# Mutating a minibinder against biotin carboxyl carrier protein

A loop methionine, next to the lysine that carries biotin, marked this site on the bacterial biotin carboxyl carrier protein of acetyl-CoA carboxylase. All structures and binding outcomes here were computed, and none was measured.

Target sequence: MDLKQIKQIIDLMKRSELSEFEFEEEGFKIKIKRGSAGLPVITSIPHSAHPFPSALPDASQSASKSTAAAAQPAPAGGDEAGFTYVKSPMVGTFYRSPSPENPPFVENGAKVEDKTVVCIIEAMKIMNEIQAETKGTVVEVLVENGQPVEYGQRLFKLKVN

Starting binder, 63 residues: SPPRVRFTFRIKFRGEDRVFVADFPKDESYAKLMERELISQLIYYIDRGDPEGFQRFVDEAQQ

The binder's first strand paired with target residues Ser19 to Glu24. Its first helix lay between the target's N-terminal region and the loops bearing Met90 and Met124, and its second helix also touched target Met124. Each trial mutated the template, meaning the best design up to that point.

## Trial 1: R10Y, E35Y and I43L

In silico, R10Y, E35Y and I43L together lowered affinity. Binder Arg10 had formed salt bridges with target Glu22 and Glu24, which tyrosine could not replace. With no reliable pose and three mutations, however, the cause remained open.

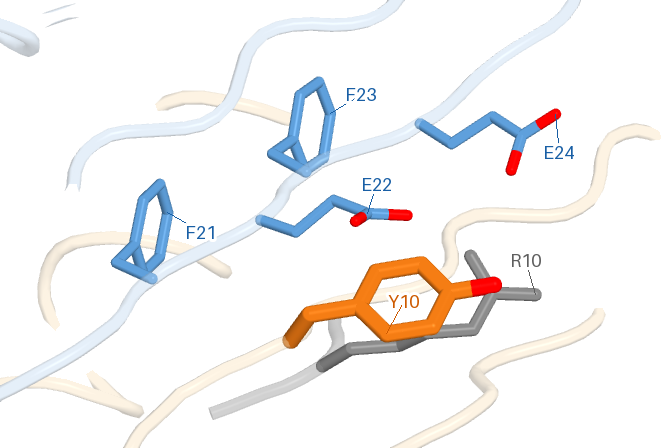
R10Y is overlaid on the earlier pose, with the old side chain gray, the new one orange and target Phe21 to Glu24 blue. Only one of the repeated predictions is pictured each time, with dashes for its possible hydrogen bonds; some don't hold up in repeat predictions, and the text doesn't count them.

## Trial 2: Y44R

Think of Y44R as a predicted downgrade to binding. Binder Tyr44 had rested on target Pro89 and Met90. The mutant's placement was uncertain, but that nonpolar surface probably suited a ring better than a charge.

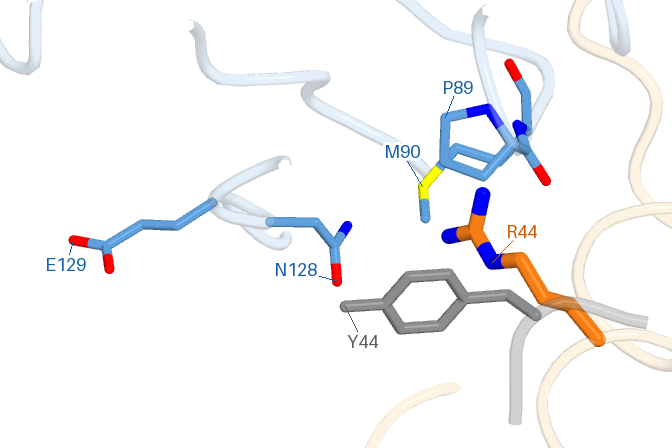
Y44R is overlaid on the earlier pose near target Pro89 and Met90.

## Trial 3: E35D

Following E35D, the modelled complex was less stable. Binder Glu35 had touched target Phe23 and hydrogen-bonded to the Met1 backbone. Aspartate, one carbon shorter, may have lacked the reach, though no dependable pose confirmed this.

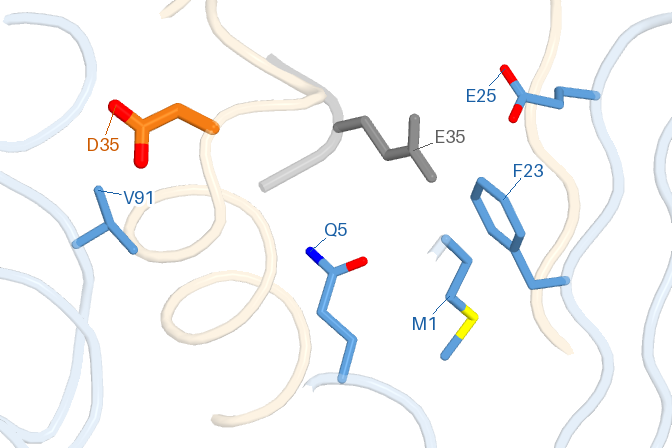
E35D is overlaid on the earlier pose near target Met1, Phe23 and Glu25.

## Trial 4: R10A

The R10A mutant was classed as affinity-reducing in the prediction. Its salt bridges disappeared, and the binder strand slipped, pairing position 10 with target Ser19 and Glu20 instead of Glu22. Arginine may have helped align the strands.

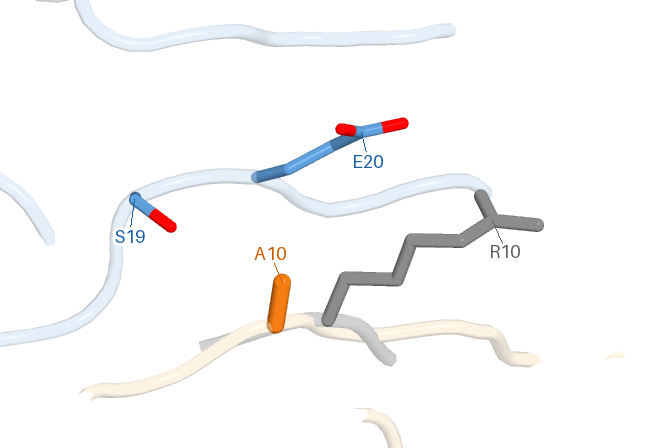
R10A appears beside target Ser19 and Glu20, with the old binder overlaid on the new pose.

## Trial 5: I43R

Against the template, I43R fell far short in predicted binding. Binder Ile43 had nestled among target Gln8, Ile9, Leu12 and Tyr151. No trustworthy pose emerged, but burying a charge in this largely hydrophobic pocket was probably costly.

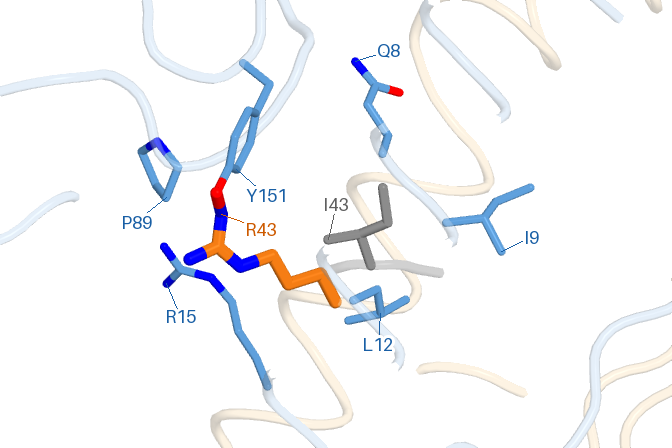
I43R is shown among target Gln8, Ile9, Leu12 and Tyr151.

## Trial 6: I11V

In silico, I11V weakened binding. Binder Ile11 had contacted target Leu18 and Phe21. Removing a single carbon may have loosened that fit, although the mutant could not be placed reliably.

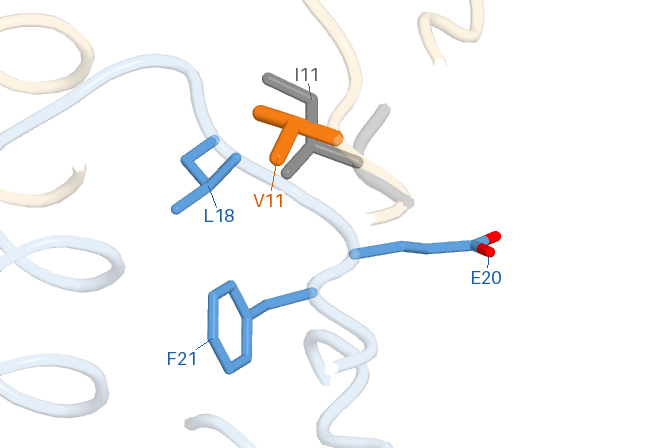
I11V is overlaid on the earlier pose near target Leu18 and Phe21.

## Trial 7: D47I

D47I amounted to a downgrade in computed binding. Binder Asp47 had touched target Leu12 and formed a salt bridge with Arg15. The new pose was unresolved, but extra hydrophobicity apparently could not replace the charge pair.

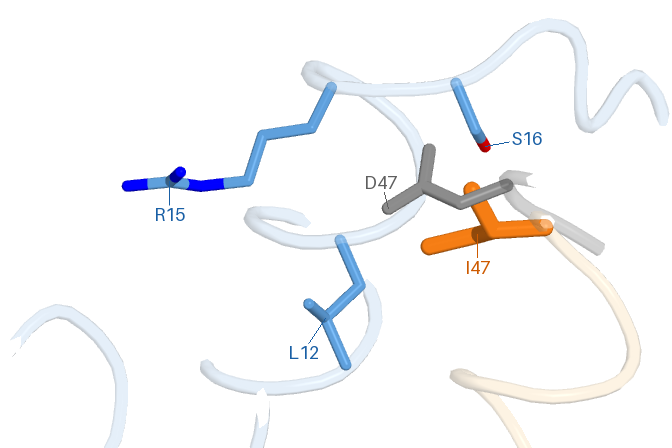
D47I is shown with target Leu12, Arg15 and Ser16.

## Trial 8: K12R, F13N and I43K

Following K12R, F13N and I43K, the predicted complex was far less stable, with no convincing pose. Binder Lys12 had lain against target Glu20, and binder Phe13 against target Glu17 and Leu18. A charge at position 43 echoed I43R, but the other mutations could also have contributed.

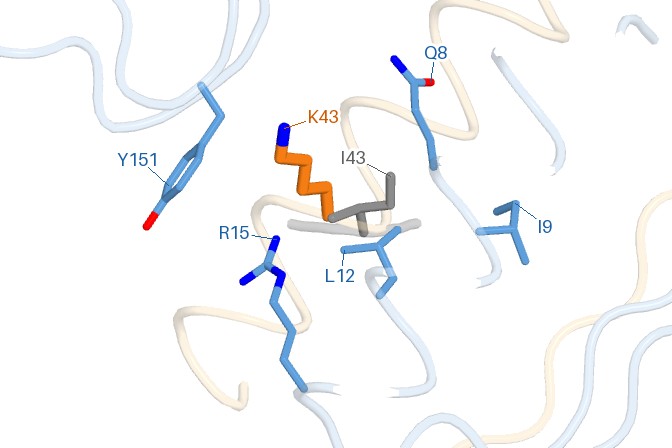
I43K is shown among target Ile9, Leu12 and Tyr151.

## Trial 9: M34Y

M34Y was classed as roughly affinity-neutral in the model and was not kept. Tyrosine preserved the contact with target Met124. The binder strand slipped much as with R10A, so slippage alone did not necessarily bring a penalty.

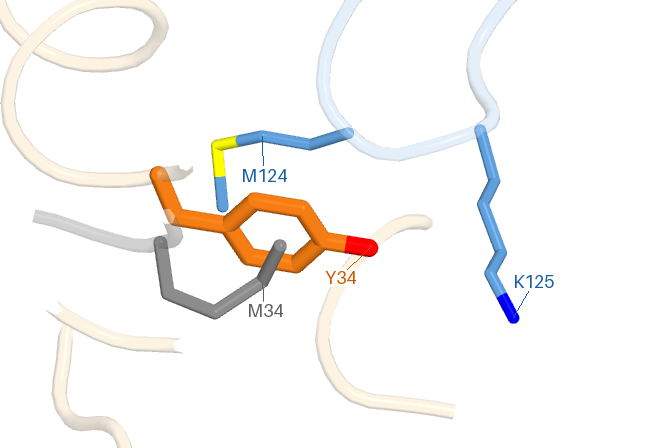
M34Y is shown beside target Met124 and Lys125.

## Trial 10: E35R

E35R about matched the template in predicted binding and was not adopted. Arginine kept the contact with target Phe23 and turned a like-charge approach to Glu25 into a salt bridge. Lost hydrogen bonds to the target backbone at Met1 and Val91 may have cancelled the benefit.

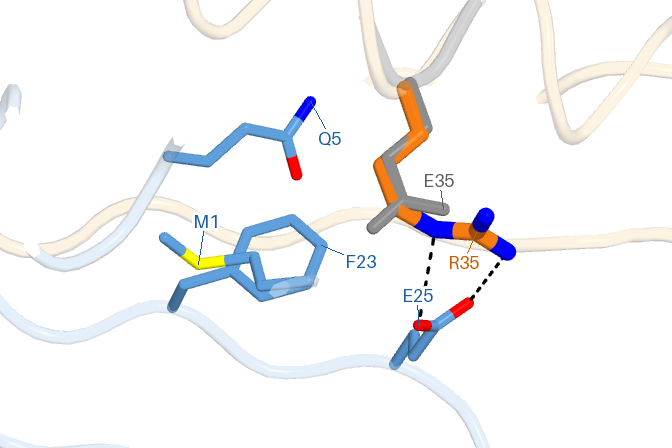
E35R is shown with target Met1, Phe23 and Glu25.

## Trial 11: T8I, E37Q and Q41N

In silico, T8I, E37Q and Q41N raised affinity greatly, and all three entered the template. Binder Ile8 kept its backbone bond to target Glu24 and added packing there. Binder Gln37 touched target Ala123 as well as Val91 and Met124, while binder Asn41 stayed by target Met90. Closer packing and one less negative charge may have helped, but no mutation could be credited alone.

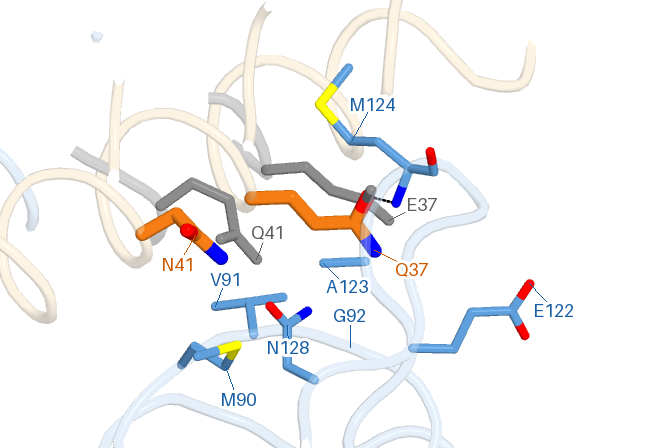
E37Q and Q41N are shown with target Met90, Val91, Ala123 and Met124.

## Trial 12: R36F

Think of R36F as a large predicted downgrade to binding. Binder Arg36 had formed a salt bridge with target Glu150. Phenylalanine instead reached target Gln5, Gln8 and Ile9 as the pose shifted and the strand slipped. These new contacts apparently could not repay the losses.

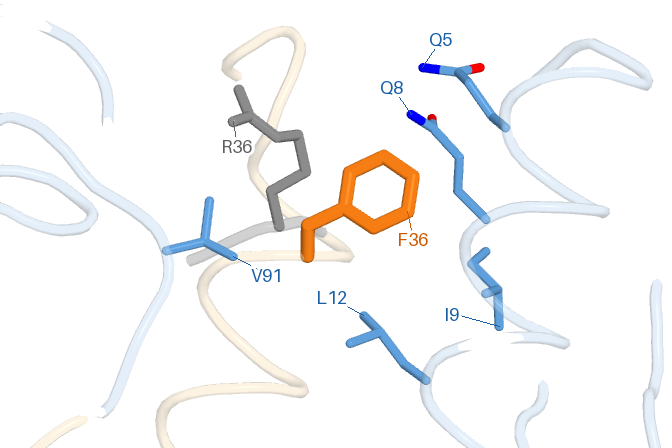
R36F appears near target Gln5, Gln8 and Ile9, with the old binder overlaid on the new pose.

## Trial 13: Q37F

Following Q37F, the modelled complex was less stable. Binder Gln37 had fitted against target Val91, Ala123 and Met124, hydrogen-bonding to the last one's backbone. Phenylalanine found no lasting contact, perhaps because its rigid ring did not fit.

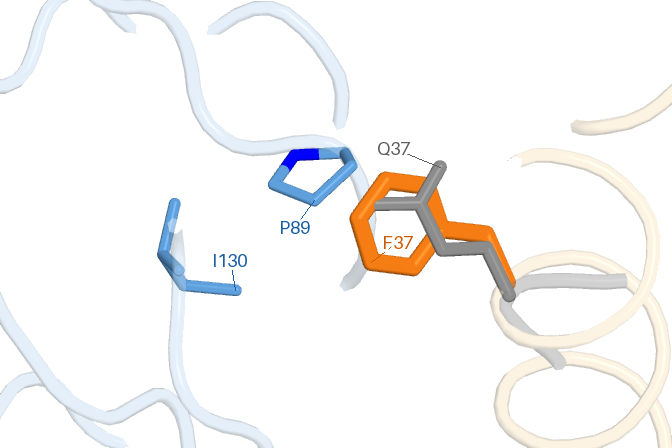
Q37F appears with target Pro89 and Ile130, with the old binder overlaid on the new pose.

## Trial 14: S40F

The prediction classed S40F as affinity-reducing. Binder Ser40 had sat against target Met90 and hydrogen-bonded to the Val91 backbone. Phenylalanine made no consistent contact and the binder moved, suggesting little room for bulk.

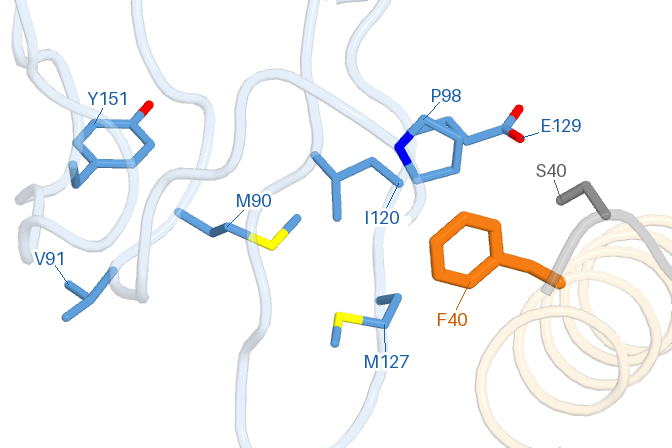
S40F is shown with target Met90, Val91 and Tyr151.

## Trial 15: I8T, Q37E and L42F

The set I8T, Q37E and L42F underperformed the template in predicted binding. Binder Phe42 added contacts with target Ile9, Leu12 and Leu18, while binder Thr8 lost packing against target Glu24, and position 37 regained its charge. The two reversions obscured the effect of L42F itself.

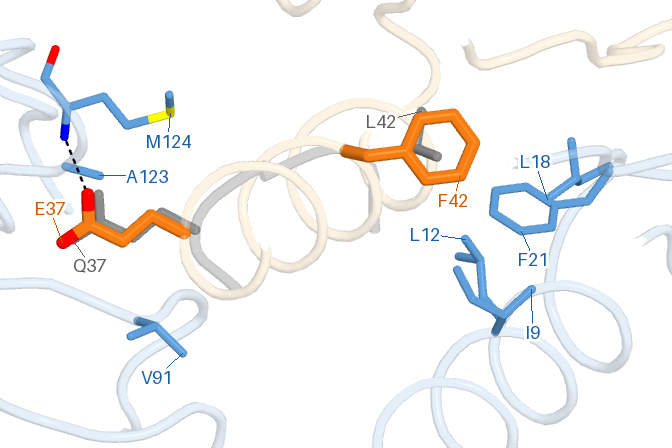
Q37E and L42F are shown with target Leu12, Phe21, Val91 and Met124.

## Trial 16: A61F

In silico, A61F lowered affinity sharply. Binder Ala61 had only grazed target Met124 and Ile126, whereas phenylalanine pressed against both. Binder Arg36 lost touch with target Val91, but the contacts did not explain so large a drop.

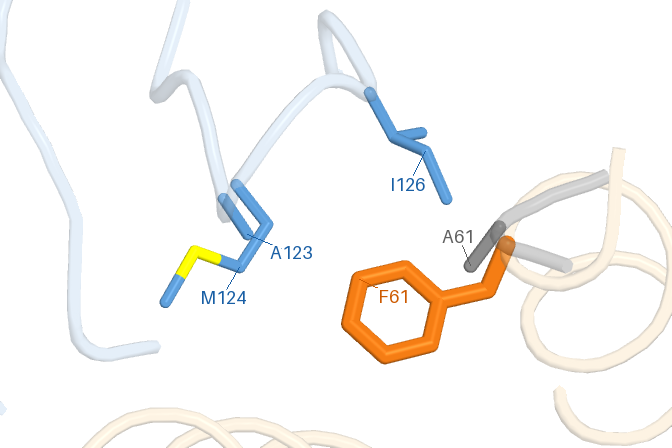
A61F is shown beside target Met124 and Ile126.

## Trial 17: F7R

F7R was a predicted upgrade to binding and joined the template. Binder Phe7 had touched target Phe23 and Glu25. Arginine still lay against the former and formed a salt bridge with the latter, probably suiting this mixed aromatic and acidic surface better.

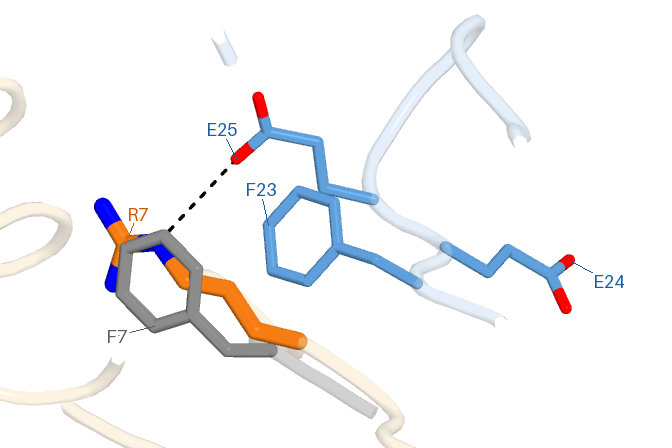
F7R is shown beside target Phe23, Glu24 and Glu25.

## Trial 18: N41W

Following N41W, the modelled complex was more stable, and the mutation was kept. Binder Asn41 had only brushed target Met90 and Ala123. Tryptophan spread across both, reached target Ile121, Glu122, Ile126 and Asn128, and hydrogen-bonded to the Val91 backbone. Filling this space apparently outweighed losing the hydrogen bond from binder Gln37 to target Met124.

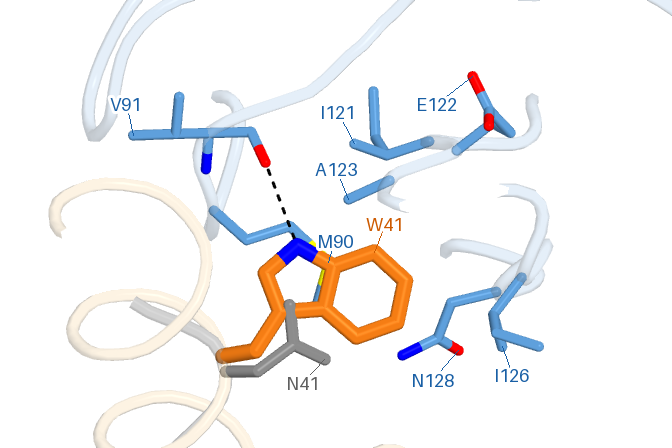
N41W is shown among target Met90, Val91, Ile121, Ala123 and Ile126.

## Trial 19: Y45A

Y45A was classed as strongly affinity-reducing in the prediction. Alanine removed the hydrogen bond from binder Tyr45 to target Asn128. Binder Trp41 also lost its bond to target Val91, suggesting that the tyrosine had braced it from one helical turn away.

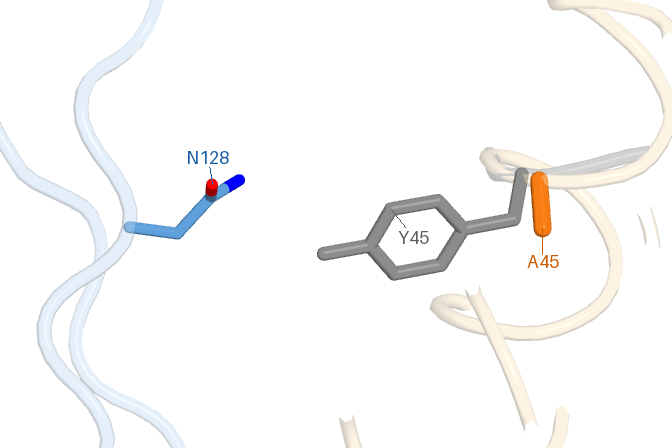
Y45A is shown beside target Asn128.

## The resulting design and what the target favored

The best design came from trial 18. It carried F7R, T8I, E37Q and Q41W relative to the start, which it far surpassed in predicted binding, and its interface was modelled with confidence.

Final sequence: SPPRVRRIFRIKFRGEDRVFVADFPKDESYAKLMERQLISWLIYYIDRGDPEGFQRFVDEAQQ

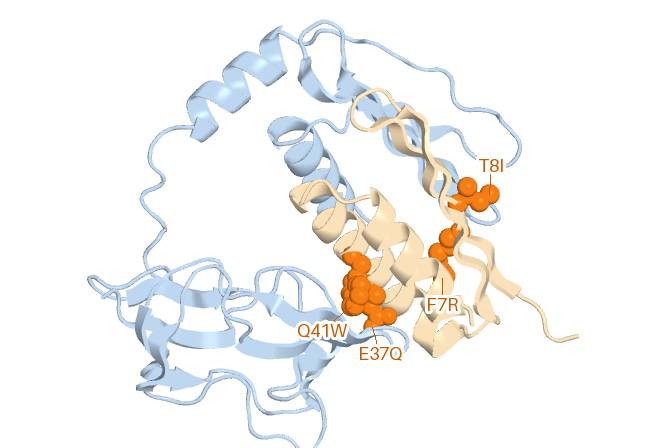
The final complex shows the target in pale blue and the binder in pale orange, with the mutated side chains as orange spheres.

Along the binder's first strand, the predictions favored backbone pairing supported by Arg7 and Arg10 opposite the target's glutamates, with Ile11 against its hydrophobic residues. On the first helix, they favored nonpolar Ile43, small polar Ser40 and an aromatic cluster of Trp41, Tyr44 and Tyr45 near target Met90 and Asn128. Binder Arg36 and Asp47 supplied complementary charges, while Ile8 and Gln37 earned their places only as part of a group.

The predictions disfavored a positive charge at binder position 43 or 44, shorter side chains at 10, 11, 35 or 45, and isoleucine at 47. They also disfavored phenylalanine at 36, 37, 40 or 61. A large new ring was favored at position 41, where the target appeared to offer both room and a hydrogen-bond partner.